The target is the lysozyme inhibitor LprI N-terminal domain-containing protein from Halioglobus sp., possibly just one domain of it: MGLALALAAASPASAQEASLQQCQSLKERIERYTALRRKGGSASRMEGWKKQLRKAEARFRELDCRAYGRELR

The starting binder is a nanobody of 122 residues: QVQLVESGGGSAQPGGSLRLSCAVSGSISSIESLGWFRQAPGKQRELVARIRVSSGSTNYADSVKGRFTISRDNGWNTVYLQSNSLKPEDSAVYYCNVLLRSGRLLDFNAYWGQGTQVTVSS

Backbone model:
């Protein structure tokens, strides 16, 4: 096993991920992939969009982006 | 309905301390987290500190880690922010925030206080 903490990206870039800008970007990604999945596409595209959506949602929860409330557009 | 009443703001010298308080009242089905945000003129509102009610876990902005401490009273709906080693860049309006639980990720049910000014002389 490698150092899990090092893989968790305790780097400076990860430290900036809690910003309003990052949470806004994640919200927009969630909305975008949700809309793409509703529109539909090939099985391969649908699988890819599902993966990206789950990834964005997990990150959004991890950063507690919901606490920004109305500050997120 | 949720009501938030902040207190403890004011002026400080660099290196000084202020203790902010927020009383949370009203009819609330469940709280996910309590926290503090701040907004300086011309800047976006940013998270300062948050505490999750279910686990007691805390999260801090990198800019305040080691200097600010969020806490709450046992069994009471009061949250505090102990703000030590204050710097001029900490000057902002500080807002208390309550986030209610929701079954939908993009359903934002958050409440804010009116804000309390913190001013650290430069």
């Amino acid at each position: 096993m490698g150092l899990a903490l090092a893989l968790a990206a305790a780097s400076p870039a990860s430290a900036q991920e809690a910003s309003l800008q990052q949470c806004q970007s994640l919200k927009e990604r969630i909305e975008r992939y949700t809309a793409l999945r509703r529109k539909g596409g090939s099985a391969s595209r649908m699988e890819g969009w599902k993966k990206q959506l789950r990834k964005a949602e997990a990150r959004f929860r991890e950063l507690d982006c919901r606490a920004y409330g109305r500050e997120l557009r | 309905q949720v009501q938030l009443v902040e207190s403890g703001g004011g002026s400080a010298q660099p290196g000084g301390s202020l203790r902010l308080s927020c009383a949370v009242s009203g009819s609330i089905s469940s709280i996910e987290s309590l926290g503090w945000f701040r907004q300086a003129p011309g800047k976006q509102r940013e998270l300062v500190a948050r505490i999750r009610v279910s686990s007691g876990s805390t999260n801090y902005a990198d800019s305040v880690k080691g200097r600010f401490t969020i806490s709450r009273d046992n069994g009471w709906n009061t949250v505090y922010l102990q703000s030590n080693s204050l710097k001029p860049e900490d000057s902002a309006v500080y807002y208390c925030n309550v986030l209610l639980r929701s079954g939908r990720l993009l359903d934002f049910n958050a409440y804010w206080g009116q804000g309390t000014q913190v001013t650290v002389s430069s």

Numbering runs sequentially along each chain, not by an antibody scheme. The site is largely helical and combines the target's hydrophobic Ile30, Phe60, Ala67 and Tyr68 with charged residues such as Arg61, Asp64 and Arg66. The nanobody's CDR3 lays Leu105, Leu106 and Phe108 against the target's Phe60 and hydrogen bonds through its backbone to the target's Arg66. Glu32 in CDR1 forms a salt bridge with that arginine, while Arg50 and Arg52 in CDR2 pair with the target's Asp64.

Every structure and outcome here comes from computation, with nothing measured at the bench. Each step makes replacements in the current lead, initially the starting nanobody. Residues belong to the binder unless assigned to the target.

The first step is S102D/L105T/F108L, and the variant's predicted grip is about as tight as before. In CDR3, Asp102 turns a marginal contact with target Arg66 into a salt bridge, and Leu108 keeps the phenylalanine's partners. Thr105 gains a hydrogen bond to target Arg61 but loses hold of target Arg66, as does the backbone of Asp107. Gains and losses may cancel, and the starting design stays.

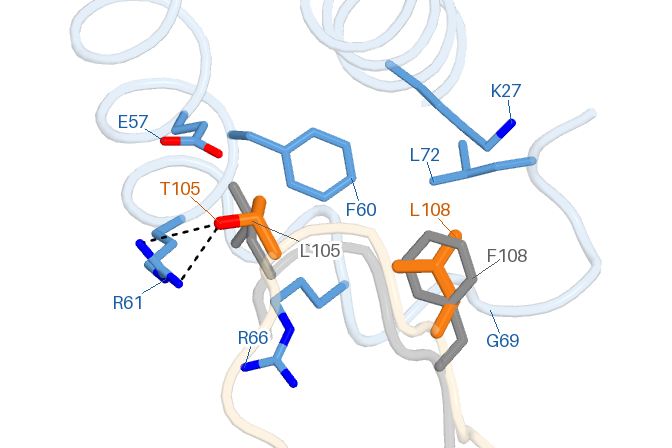
F108L and L105T near target Phe60, Arg61 and Arg66, with old side chains gray, new ones orange and target residues blue. Each close-up shows one of several predicted models, with close polar atoms joined by dashes; some don't hold up in repeat predictions, and the text doesn't count them.

Against the current lead, E32Y/R50S/D107Y likely loses on binding. The model cannot place this variant reliably, so only the old contacts guide interpretation. Neutral tyrosine and serine cannot reproduce the salt bridges from Glu32 to target Arg66 and from Arg50 to target Asp64, which may explain the loss.

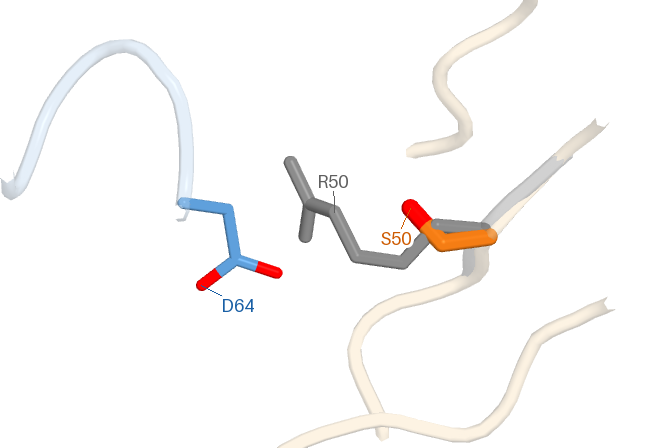
R50S beside target Asp64, with the variant laid onto the earlier design's pose.

With R52G/N97G/L106P, the complex is predicted to form less readily, and its geometry is uncertain. The glycines remove Arg52's salt bridge to target Asp64 and Asn97's hydrogen bond to the backbone of target Ala67. Proline may also distort CDR3 where Leu106 rests on target Ile30 and Phe60.

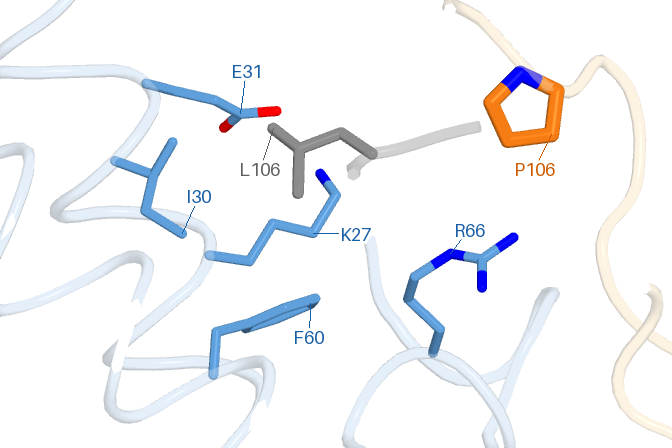
L106P near target Ile30 and Phe60, superimposed on the earlier pose.

Next comes R101D/G103L/L105V/N109D, and its computed consequence is a gain in binding. Asp109 forms a salt bridge with target Arg70, where asparagine had no steady partner. The smaller Val105 still lies against target Glu57, Phe60 and Arg61, while Asp101 and Leu103 only graze the surface.

The nanobody also shifts: Ser102 gains a backbone hydrogen bond to target Arg61 and Phe108 reaches target Arg70, while framework Phe37 leaves target Ala67 and Tyr68. A more acidic CDR3 plausibly suits these arginines, though no replacement can be credited alone. This variant becomes the current lead.

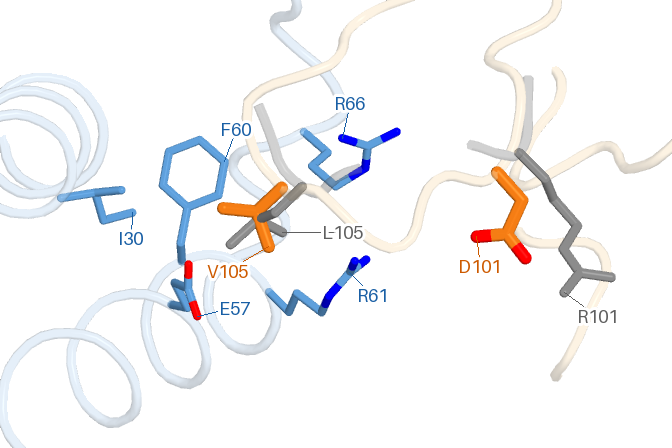
L105V and R101D with target Glu57, Phe60, Arg61 and Arg66.

The R52W/L103R/D107Y/D109A variant's modelled grip is far looser, and it has no dependable placement. Tryptophan cannot keep Arg52's salt bridge to target Asp64, and alanine cannot keep Asp109's to target Arg70. Arg103 also puts positive charge near target Arg61, so electrostatics may suffer throughout.

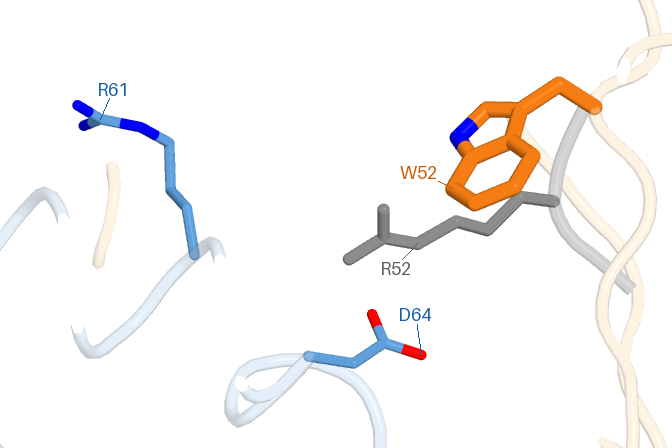
R52W beside target Arg61 and Asp64.

Set against the current lead, R52M/L100F/R104G likely loses heavily on binding, with no trustworthy arrangement emerging. Methionine is long and flexible like arginine but offers target Asp64 no charge. Leu100 and Arg104 both hydrogen bond to target Arg66 through their backbones, which a bulky ring or a flexible glycine could displace.

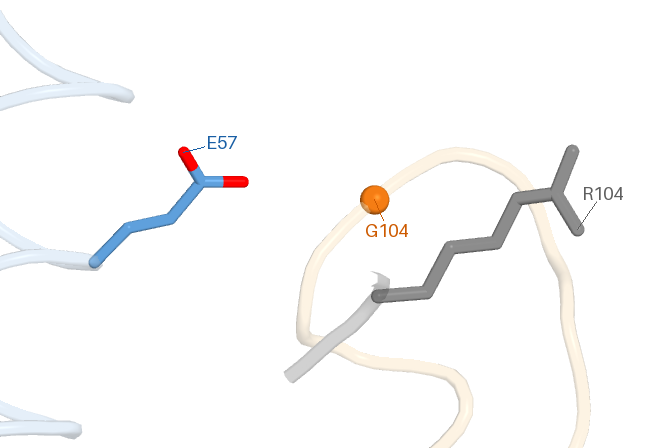
R104G with target Glu57.

After S29D/V105I/A110V, the complex is expected to form less readily. Ile105 adds contact with target Arg66, Val110 brushes target Gly69 and Arg70, and Asp29 in CDR1 has no steady partner, just as serine had none. Arg50 gains packing on target Asp64, but Ser102 loses its bond to target Arg61 and Phe108 its packing on target Arg70. These mixed changes do not clearly explain the decline, and the current lead stands.

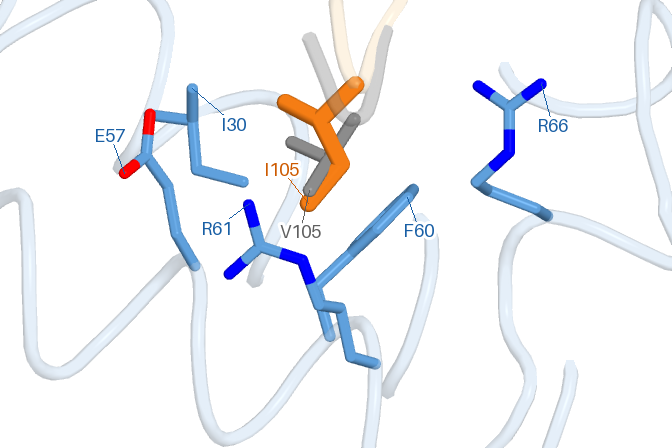
V105I among target Ile30, Phe60, Arg61 and Arg66.

For E32D/L99R/S102L/D107T, the predicted consequence is a large loss, and the docking is unresolved. Glu32 and Leu99 both lie against target Arg66. Aspartate may be too short to keep the salt bridge there, while Arg99 would set like charges side by side. Both 102 and 107 also supply backbone hydrogen bonds that could be disturbed.

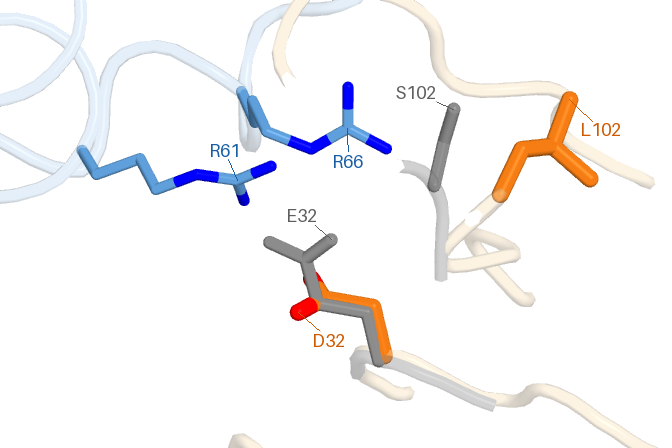
S102L and E32D near target Arg61 and Arg66, overlaid on the earlier pose.

The N59L/L100W/V105N/D107F variant's computed grip is much weaker, with no well-defined complex. Asn59 only skims target Asp64, but the other positions all hydrogen bond through their backbones to target Arg66. Large aromatic rings may crowd that arrangement, and asparagine is a polar substitute for valine against target Phe60.

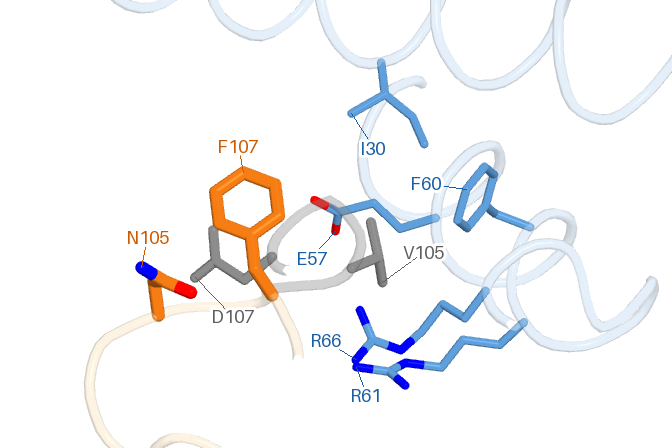
V105N and D107F near target Phe60 and Arg66, placed on the earlier pose.

Compared with the current lead, E32Y/L106I/D109Y likely binds far worse, and its position is uncertain. The tyrosines remove the acidic partners of target Arg66 and Arg70. Leu106 fits among target Lys27, Ile30, Glu31 and Phe60, but the lost charges could mask any effect of isoleucine's different branching.

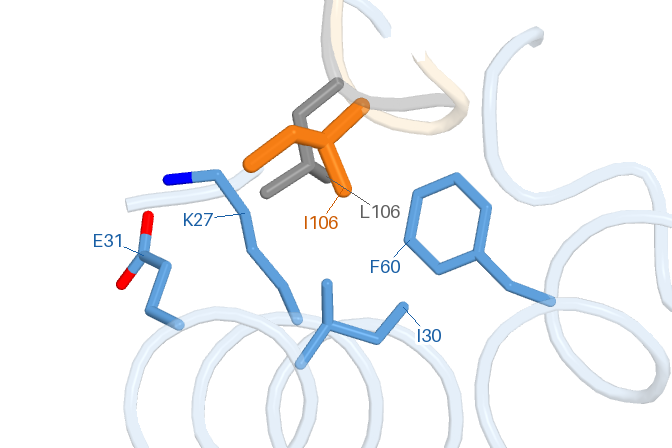
L106I among target Lys27, Ile30, Glu31 and Phe60.

With R52K/N59F/F108H, the complex is modelled as forming far less readily and cannot be reliably assembled. Lysine keeps the charge but may not reproduce how Arg52 spans target Asp64 and the backbone of target Arg61. Phe59 adds bulk nearby, and histidine brings polarity where Phe108 lies on target Phe60, Arg66, Gly69 and Arg70.

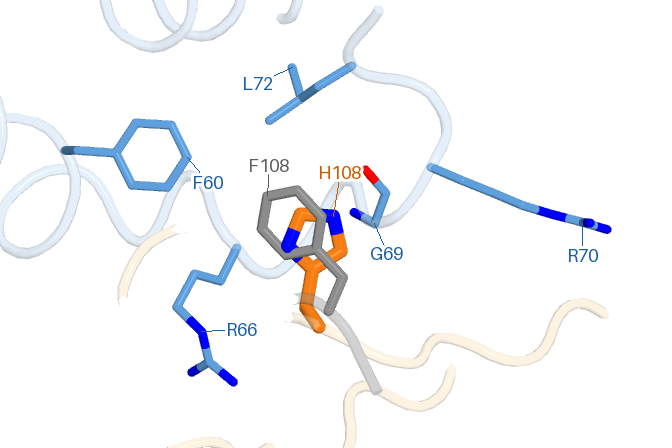
F108H with target Phe60, Arg66, Gly69 and Arg70.

The step S102V/L103Y/D107G brings a large predicted loss and leaves the binding mode unclear. Ser102 and Asp107 bond through their backbones to target Arg61 and Arg66 respectively, while Leu103 is peripheral. Any side chain leaves a backbone available, so altered loop shape or lost negative charge is a plausible cause.

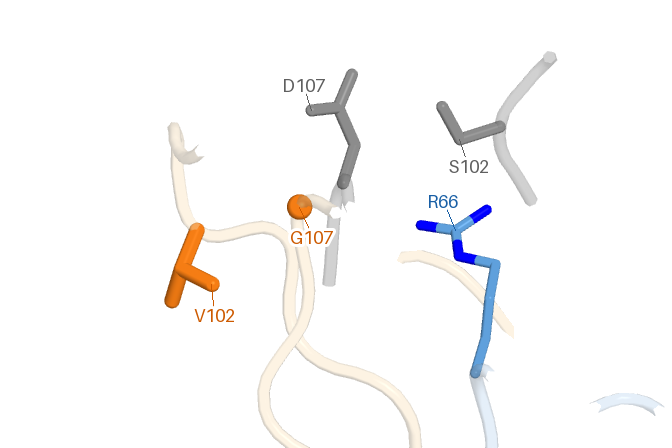
D107G and S102V with target Arg66.

The L103S/V105L/D107Y variant's expected grip is far looser, again without a credible placement. Leucine occupied 105 at the start, and Leu103 makes only slight contact with target Arg61. Suspicion therefore falls on removing Asp107 beside target Arg66, although that replacement is not isolated.

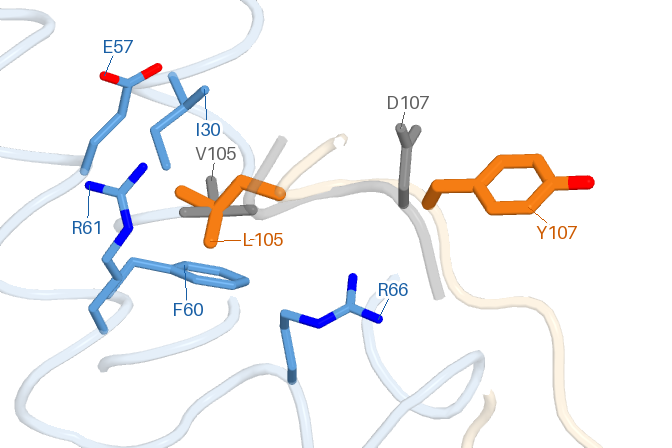
V105L and D107Y near target Phe60, Arg61 and Arg66.

Against the current lead, S102N/L103V/D109E likely loses by a wide margin, and no firm structure results. The chemistry changes little. Glutamate's extra length might misalign the salt bridge to target Arg70, or Asn102 might disturb the backbone bond to target Arg61, but the old contacts do not settle the cause.

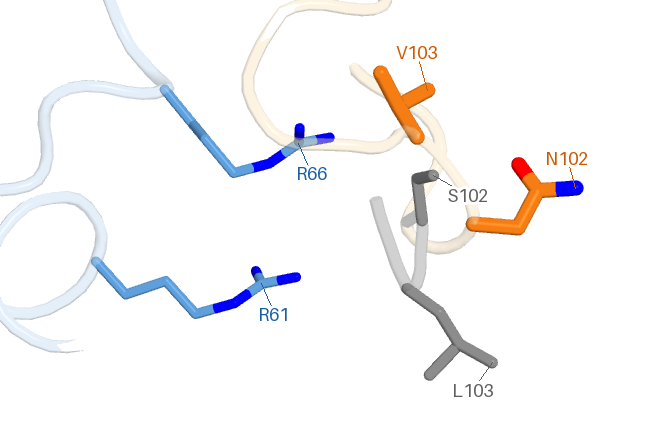
S102N and L103V near target Arg61 and Arg66, laid onto the earlier pose.

With R50K/S55D/R104Y, the complex is predicted to form more readily. Lys50 preserves both the salt bridge to target Asp64 and the packing on target Ala67. Asp55 in CDR2 finds no steady partner, like the serine before it. Tyr104 gives up arginine's backbone bond to target Arg66 and only brushes target Arg61 and Arg66. The contacts do not explain the gain, though less positive charge near those arginines may help. This becomes the current lead.

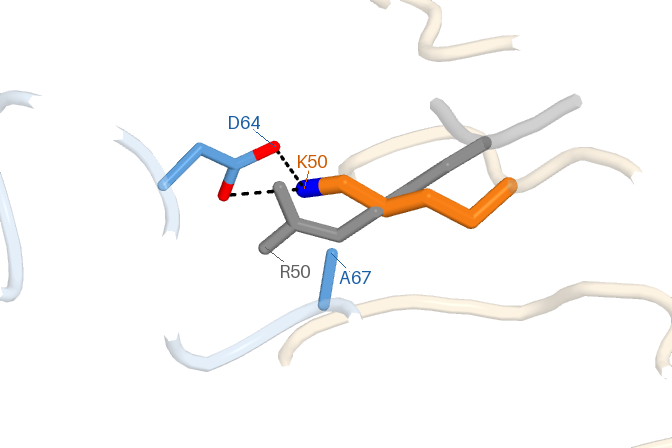
R50K beside target Asp64 and Ala67.

For L99E/S102E/Y104H/V105F, the computed consequence is a steep loss, with the complex left ill-defined. Glutamate replaces Leu99's hydrophobic contact with target Arg66, and phenylalanine may overfill Val105's place against target Glu57, Phe60 and Arg61. Adding acidic residues near the target's arginines is evidently no guarantee of a better prediction.

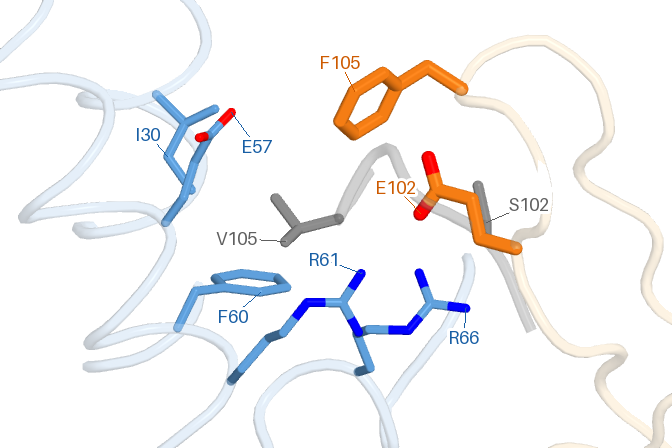
V105F and S102E near target Phe60, Arg61 and Arg66, superimposed on the earlier pose.

The E32R/L103V/L106D/F108Q variant's predicted grip is far weaker, and its orientation is unresolved. Arg32 reverses the charge facing target Arg66. Aspartate and glutamine replace Leu106 and Phe108, which both cover target Phe60, so the salt bridge and the hydrophobic patch are probably damaged together.

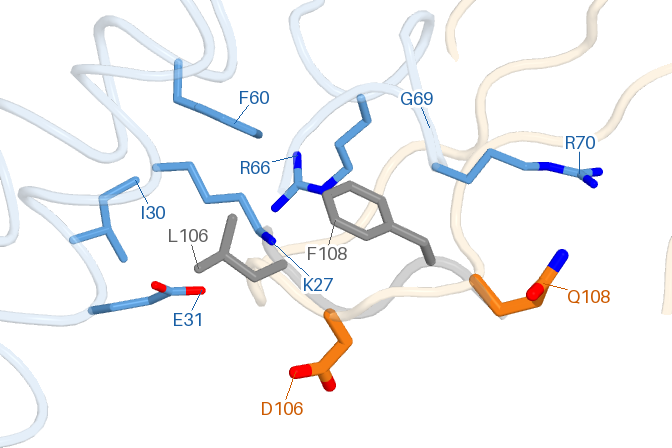
L106D and F108Q with target Ile30, Phe60, Arg66 and Arg70.

Relative to the current lead, E32D/D107S/F108Y likely loses badly on binding, with no reliable fit. All three original residues contact target Arg66. Shortening Glu32, neutralizing Asp107 and adding a hydroxyl to Phe108 are modest changes that together may disrupt the arginine's surroundings.

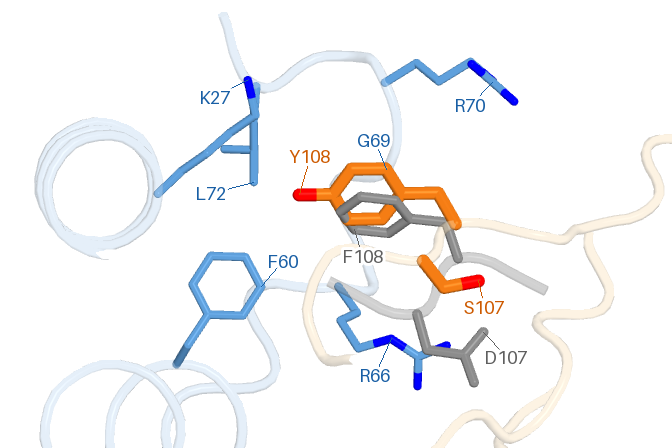
F108Y and D107S near target Phe60, Arg66 and Arg70.

After K50R/L103T/V105I, the complex is expected to form more readily. Arg50 holds target Asp64 and Ala67 as lysine did, Thr103 has no steady contact, and Ser102 loses its backbone bond to target Arg61. Ile105 keeps valine's partners and adds target Ile30 and Arg66. Fuller packing may help, but V105I also appeared in S29D/V105I/A110V, a predicted loss, so its value may depend on its companions. This variant takes the lead.

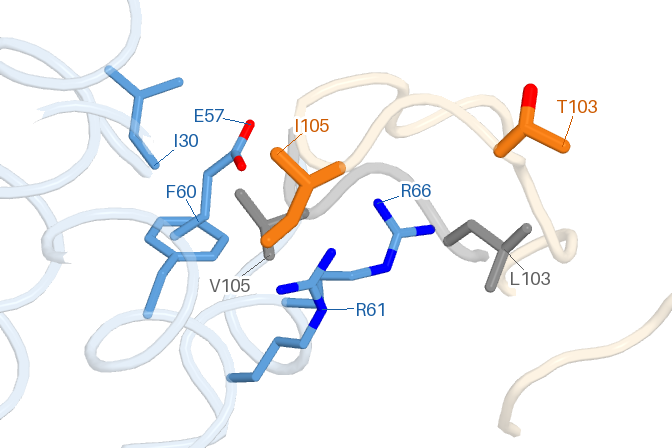
V105I and L103T with target Ile30, Phe60, Arg61 and Arg66.

That variant is the best overall, with a confidently modelled interface and far better predicted binding than the start. It carries S55D/R101D/G103T/R104Y/L105I/N109D, and its sequence is: QVQLVESGGGSAQPGGSLRLSCAVSGSISSIESLGWFRQAPGKQRELVARIRVSDGSTNYADSVKGRFTISRDNGWNTVYLQSNSLKPEDSAVYYCNVLLDSTYILDFDAYWGQGTQVTVSS

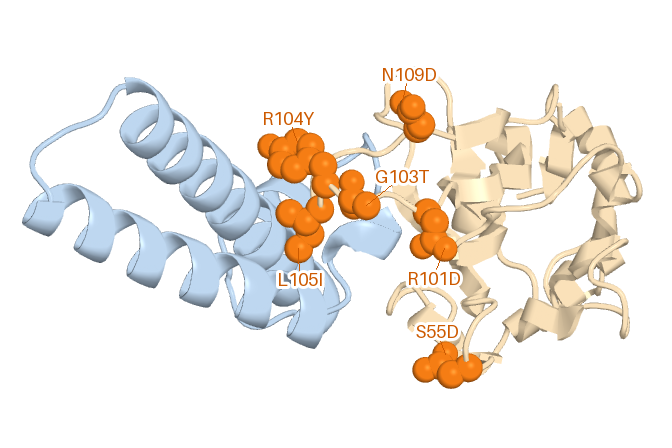
The whole final complex, with the target pale blue, the binder pale orange and side chains that differ from the start as orange spheres.

The predictions favor a binder that surrounds the target's Arg66, using glutamate at 32 for a salt bridge, leucine at 99 for packing, and the backbone of 100, 105 and 107 for hydrogen bonds. They favor hydrophobic cover over the target's Phe60 and its neighbors, supplied by isoleucine or valine at 105, leucine at 106 and phenylalanine at 108. The target's Asp64 is best met by arginine at 52 and either arginine or lysine at 50, and its Arg70 by aspartate at 109. In the final model, framework Phe37 and Leu47 also cover the target's Tyr68, and Arg45 pairs with its Glu71.

The predictions argue against charged or strongly polar residues in the hydrophobic patch, added positive charge beside the target's arginines, and bulky rings at 100 or 105. Every variant that replaces Glu32, Arg52, Leu106 or Asp107 fares worse, even with similar side chains. Because replacements always come in groups, these are patterns and not isolated effects. They favor keeping that core intact and varying peripheral positions such as 55, 101, 103 and 104.